Side-chain substitutions in a minibinder for a Microbacterium oxidase family protein

The target was a pyridoxamine 5'-phosphate oxidase family protein from Microbacterium, possibly a single domain of it.

Target sequence: MGTVDINAVAEHARAYGFAYLITITKHQRVHTSVVHPEFTDHAVTIPGASDRARTNAGAHPDVSLVWPPPNATGYSLIVDGTADGQDAAALRIAPSRAILHRPATEPTAPGAGDGCVQDCIEL

Starting minibinder, 92 residues: QLAEERLTPQQRAAFTTLLFVIADLLEKLIKKDGGGGSRRTKKAIKVMKKAAEEGDLAAFLEYIAANDDDDDDDDDVVDFRDIYRAVRAAYS

The site was a surface of strands bearing target Tyr20, Ile22, Ile24, Val30, Val66 and Ile78, bordered by polar residues and proline-rich loops. The binder's first helix lay across it, with the fourth helix alongside. All structures and outcomes here were computed, and none was measured. Each mutant was made from and compared with the best design so far, called the reference.

1. V78N replaced a fourth-helix valine that rested against target Val30. The calculation favored the mutant, which became the reference. Asn78 made no lasting contact, but neighboring binder Asp79 gained a hydrogen bond to the Val30 backbone, so the benefit may have come from a local rearrangement.

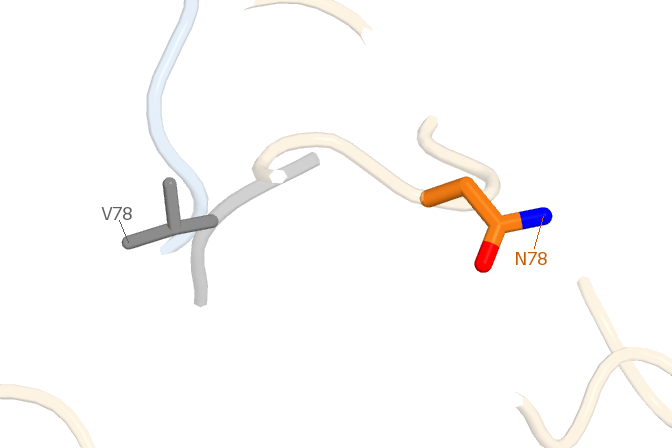
V78N, with the old binder overlaid on the new pose, the old side chain gray and the new orange; target residues, blue in close-ups, are too distant to appear. The close-ups each come from a single predicted structure, whose polar contacts are dashed; the text follows the consensus of the predictions, so the two can differ.

2. I22E/L26E/E53R/Y91N altered binder Ile22 and Leu26, which covered target Ile22, Ile24 and Val30; Glu53, which grazed target Gln118; and Tyr91, which lay against target Phe18 and Pro68 and hydrogen-bonded to the Pro69 backbone. Computed binding fell sharply. Both new glutamates retained only Val30, Arg53 stayed marginal and Asn91 lost the tyrosine's hold. Charge on a nonpolar patch was a plausible cause, though no substitution was isolated.

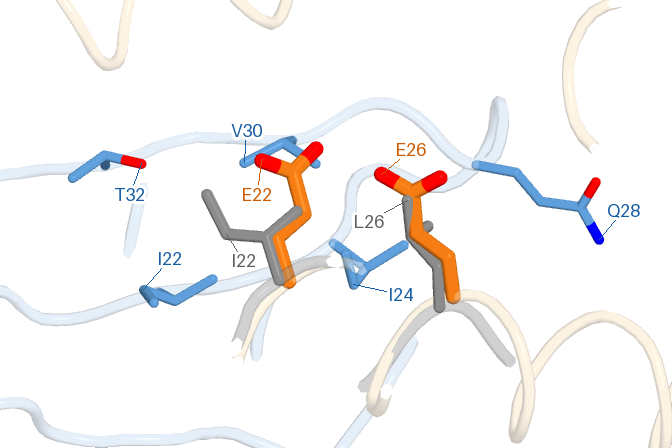
I22E and L26E with target Ile22, Ile24 and Val30.

3. A14P/L29F/Y91R changed Ala14, which brushed target Pro68 and Pro69; Leu29, which met target Ile24 and His60; and Tyr91 again. The predicted loss was large. Pro14 settled against the prolines and Phe29 also reached target Gln28, but Arg91 found no steady partner. Losing the aromatic ring, crowding at position 29 or proline within a helix could each have contributed.

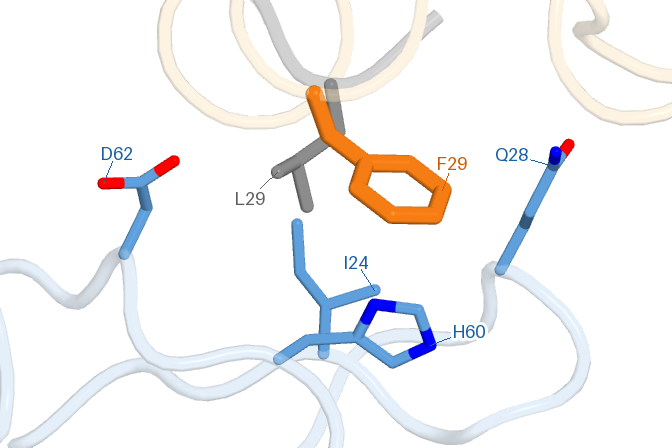
L29F with target Ile24, Gln28 and His60.

4. D73E lengthened a binder loop residue that had no stable contact. Computed binding hardly moved, and the reference stood. Glu73 likewise stayed clear of the target and preserved the charge.

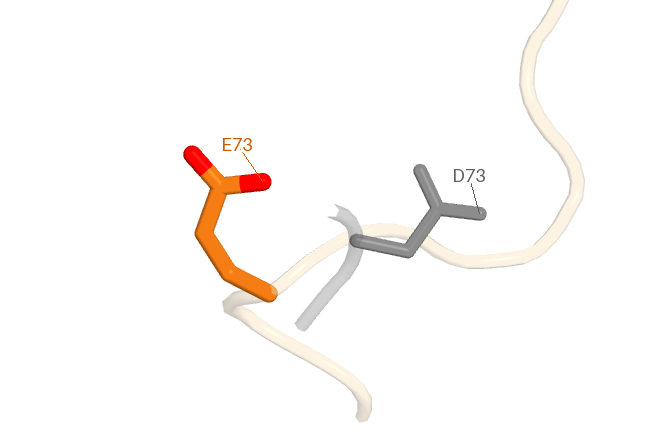
D73E, with no target residue near enough to be drawn.

5. P9F/F20R/D76Y replaced Pro9, at the fringe of target Ala72; Phe20, against target Ile78 and His101; and Asp76, which touched target Arg29 and formed a salt bridge with target Arg52. The modelled interface deteriorated. Phe9 leaned on Ala72, Arg20 kept only His101, and Tyr76 traded the salt bridge for a hydrogen bond to the target's Gln28 backbone. Their effects could not be separated here.

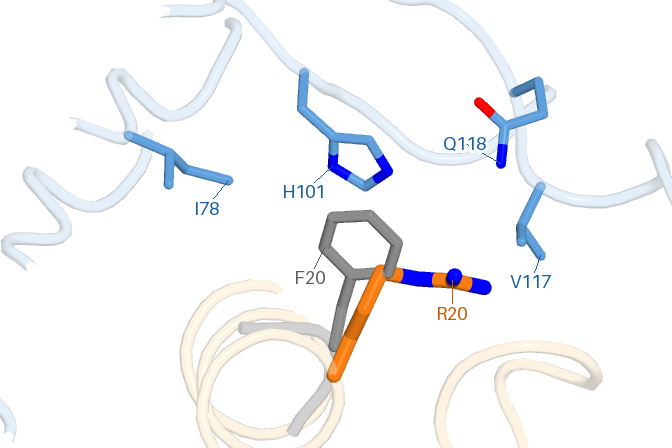
F20R with target Ile78, His101 and Gln118.

6. Q10F removed a first-helix glutamine that hydrogen-bonded to the backbone of target Pro69 and Pro70 and touched Asn71. It was predicted to be damaging. Phe10 contacted target Asn71 and Ala72 but made no hydrogen bonds. Proline-rich loops offer backbone carbonyls, which presumably suited an amide donor better than a ring.

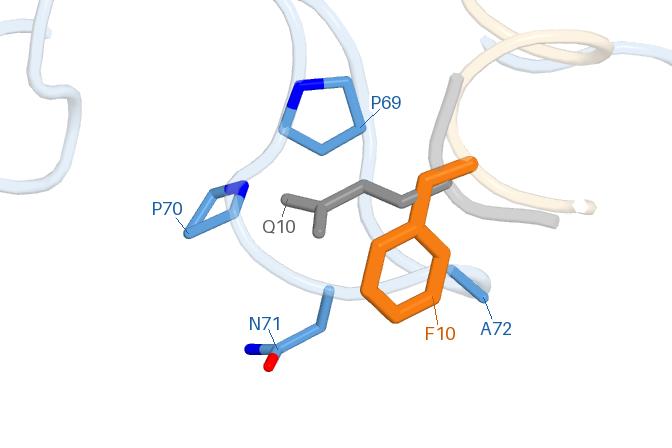
Q10F with target Pro69, Pro70, Asn71 and Ala72.

7. K32S shortened a first-helix lysine that paired with target Asp62. The calculation showed no clear preference, leaving the reference in place. Ser32 had no steady contact, while binder Lys28 gained a salt bridge with target Asp80. The original ion pair was apparently dispensable or compensated.

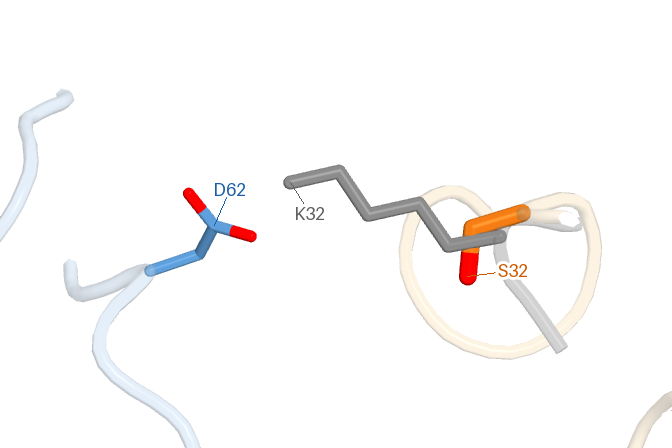
K32S with target Asp62.

8. F20R, this time alone, replaced the ring lying against target Ile78 and His101. It was predicted to be tolerated, without displacing the reference. Arg20 kept His101, perhaps through its long aliphatic stem. The loss in mutant 5 therefore probably involved P9F, D76Y or the combination.

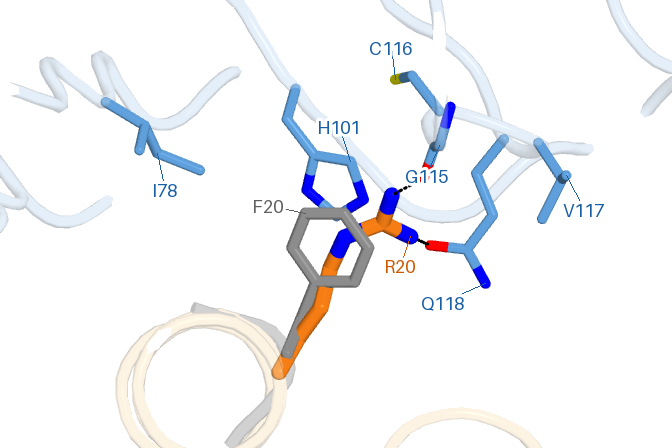
F20R with target Ile78, His101 and Val117.

9. D75N neutralized a loop aspartate in faint contact with target Arg52. Computed binding stayed level, and the substitution was not kept. The backbone of Asn75 hydrogen-bonded to target Arg29, and binder Asp74 paired with that arginine, but these additions brought no evident benefit.

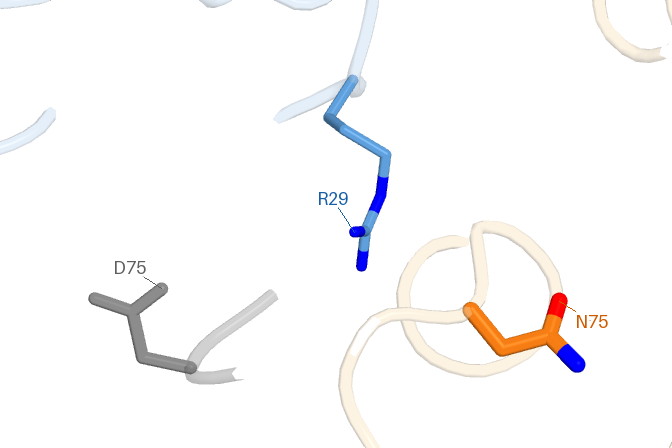
D75N beside target Arg29, with the old binder overlaid on the new pose.

10. Q10I/T16W/L29I/E53S changed the glutamine bonded to the target's Pro69 and Pro70, Thr16 against target Pro103, Leu29 against target Ile24 and His60, and the peripheral Glu53. The calculation disfavored this mutant. The new residues kept the same neighbors, except that Ile10 could not make the backbone hydrogen bonds. Their loss, as in mutant 6, was the likeliest explanation.

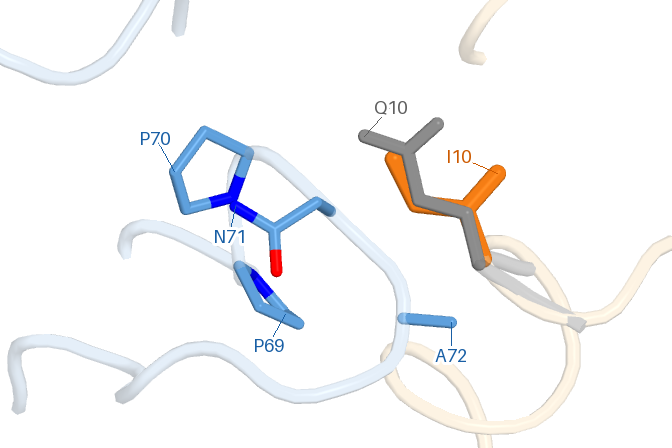
Q10I with target Pro69, Pro70 and Asn71.

11. G37A/D72S/D76V/A86Q involved Gly37, just within reach of target Gln28; Asp72, which had no steady partner; Asp76, paired with target Arg52; and Ala86, whose backbone bonded to target Tyr20. Computed binding went up, and all four substitutions entered the reference. Ala37 and Ser72 stayed peripheral, Val76 met target Val30, and Gln86 hydrogen-bonded to target Thr32, including its backbone. A better fit of the fourth helix may have been responsible, although no single substitution could be credited.

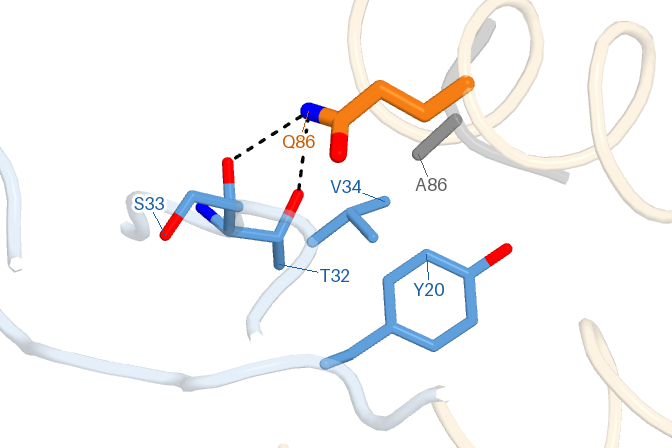
A86Q with target Tyr20, Thr32, Ser33 and Val34.

12. Q86L exchanged the glutamine bonded to target Thr32 for a nonpolar residue. The prediction was essentially unchanged, so Gln86 remained. Leu86 spread over target Tyr20, Thr32, Ser33 and Val34, suggesting that broader packing could stand in for the hydrogen bonds.

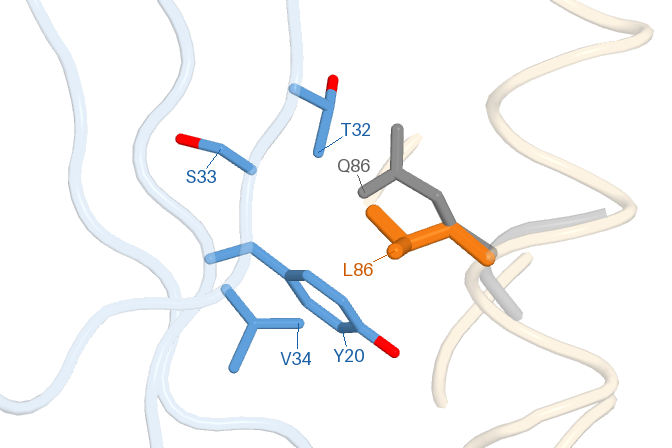
Q86L with target Tyr20, Thr32, Ser33 and Val34.

13. L29A/D68A/D75N changed Leu29, beside target Ile24 and His60; Asp68, away from the interface; and Asp75, whose backbone now bonded to target Arg29. The result was a predicted gain, and this became the reference. Ala29 and Asn75 kept those contacts, Ala68 made none, and binder Leu25 reached target Ser64. Since D75N had been neutral earlier, a smaller residue 29 may have let the helix seat better, though reduced negative charge could also have mattered.

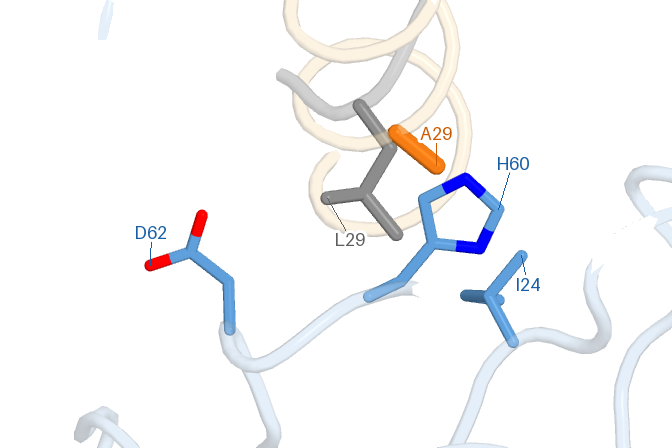
L29A with target Ile24, His60 and Asp62.

14. E5D/T16L/A37G/Y91F altered the noncontacting Glu5, Thr16 against target Pro103, Ala37 near target Gln28, and Tyr91 against target Phe18, Pro68 and Pro69. The modelled interface neither improved nor deteriorated, and nothing was adopted. Leu16 kept Pro103, while Phe91 lost the Pro69 hydrogen bond but retained Phe18 and Pro68. Taken with mutants 2 and 3, this suggested that the ring mattered more than the hydroxyl.

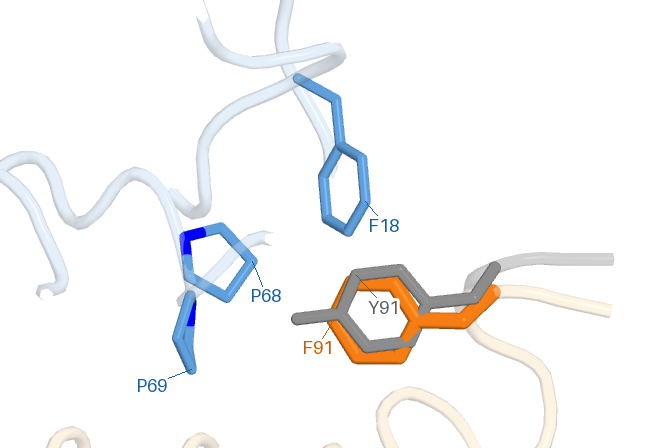
Y91F with target Phe18, Pro68 and Pro69.

15. Q10W/I22M/A29H/D33T replaced the loop-binding Gln10, binder Ile22 over target Ile22 and Val30, Ala29 beside target Ile24 and His60, and Asp33, which hydrogen-bonded to target Gln28 and His60. The calculation strongly disfavored the combination. Met22 and His29 kept their neighbors, but Trp10 and Thr33 lost the hydrogen bonds. Weakened polar anchoring at both ends of the helix, possibly with crowding at position 29, was a reasonable explanation.

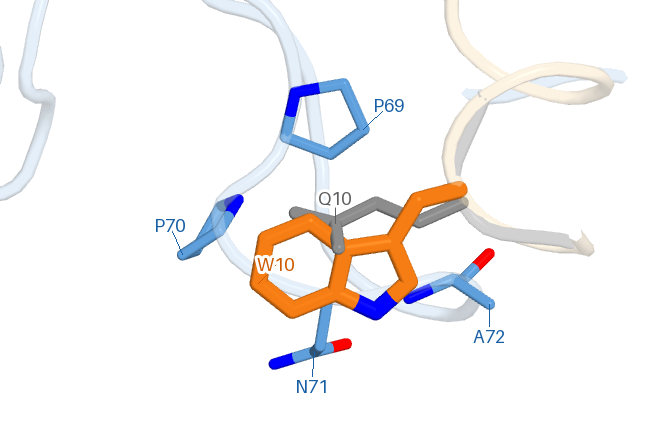
Q10W with target Pro69, Pro70, Asn71 and Ala72.

16. P9A/L18F/F80L/I83V changed Pro9 and Phe80, which skimmed target Ala72 and Val30 respectively; Leu18, against target Tyr20, Ile22 and Val66; and Ile83, against target Thr32. The set was predicted to be tolerated, but did not replace the reference. Phe18 gave up Val66, Leu80 lost contact and Val83 drew back from Thr32. Keeping these positions nonpolar may have been sufficient.

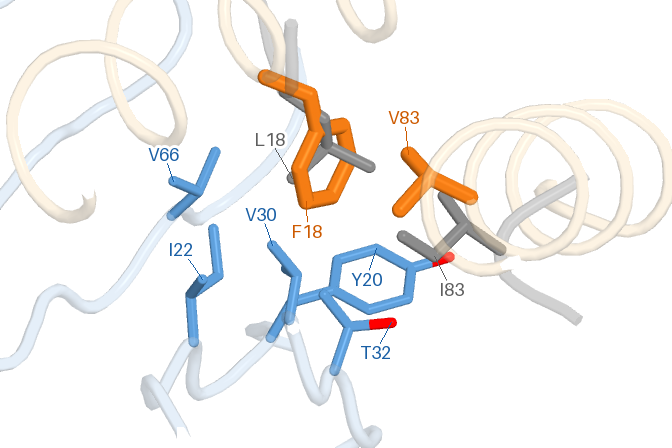
L18F and I83V with target Tyr20, Ile22, Thr32 and Val66.

The best design was mutant 13, carrying L29A/G37A/D68A/D72S/D75N/D76V/V78N/A86Q. The calculation favored it strongly over the start and modelled its interface with confidence.

Final sequence: QLAEERLTPQQRAAFTTLLFVIADLLEKAIKKDGGGASRRTKKAIKVMKKAAEEGDLAAFLEYIAANADDDSDDNVVNDFRDIYRQVRAAYS

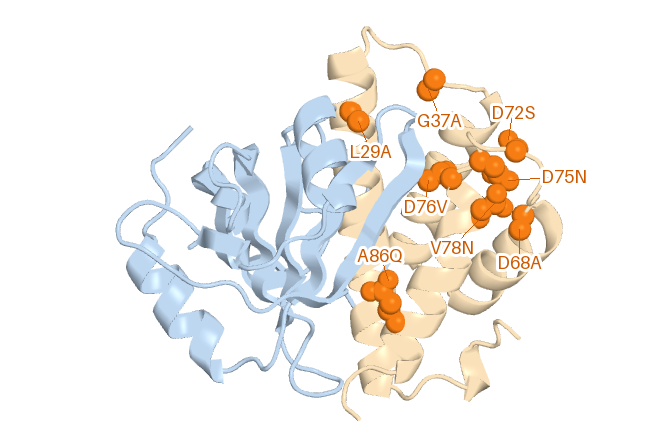
The final complex, with the target pale blue, the binder pale orange and side chains that differ from the start as orange spheres.

For this target, the predictions favored a first helix presenting nonpolar side chains to the strands, through binder Leu18, Val21, Ile22, Leu25 and Leu26, although none was tested alone. They favored hydrogen bonding at its ends: Gln10 to the target's Pro69 and Pro70 backbone and, less certainly, Asp33 to target Gln28 and His60. Mutants that changed several positions pointed to a small residue at binder position 29 and an aromatic ring at 91. On the fourth helix, asparagine was preferred to valine at 78, Val76 and Asp79 met target Arg29 and Val30, and either glutamine or leucine served at 86. Binder positions 20, 32 and 73 accepted the substitutions tried. The choices to avoid, on these predictions, were hydrophobic replacements for Gln10 and probably also acidic residues at 22 and 26, bulk at 29 and loss of the ring at 91.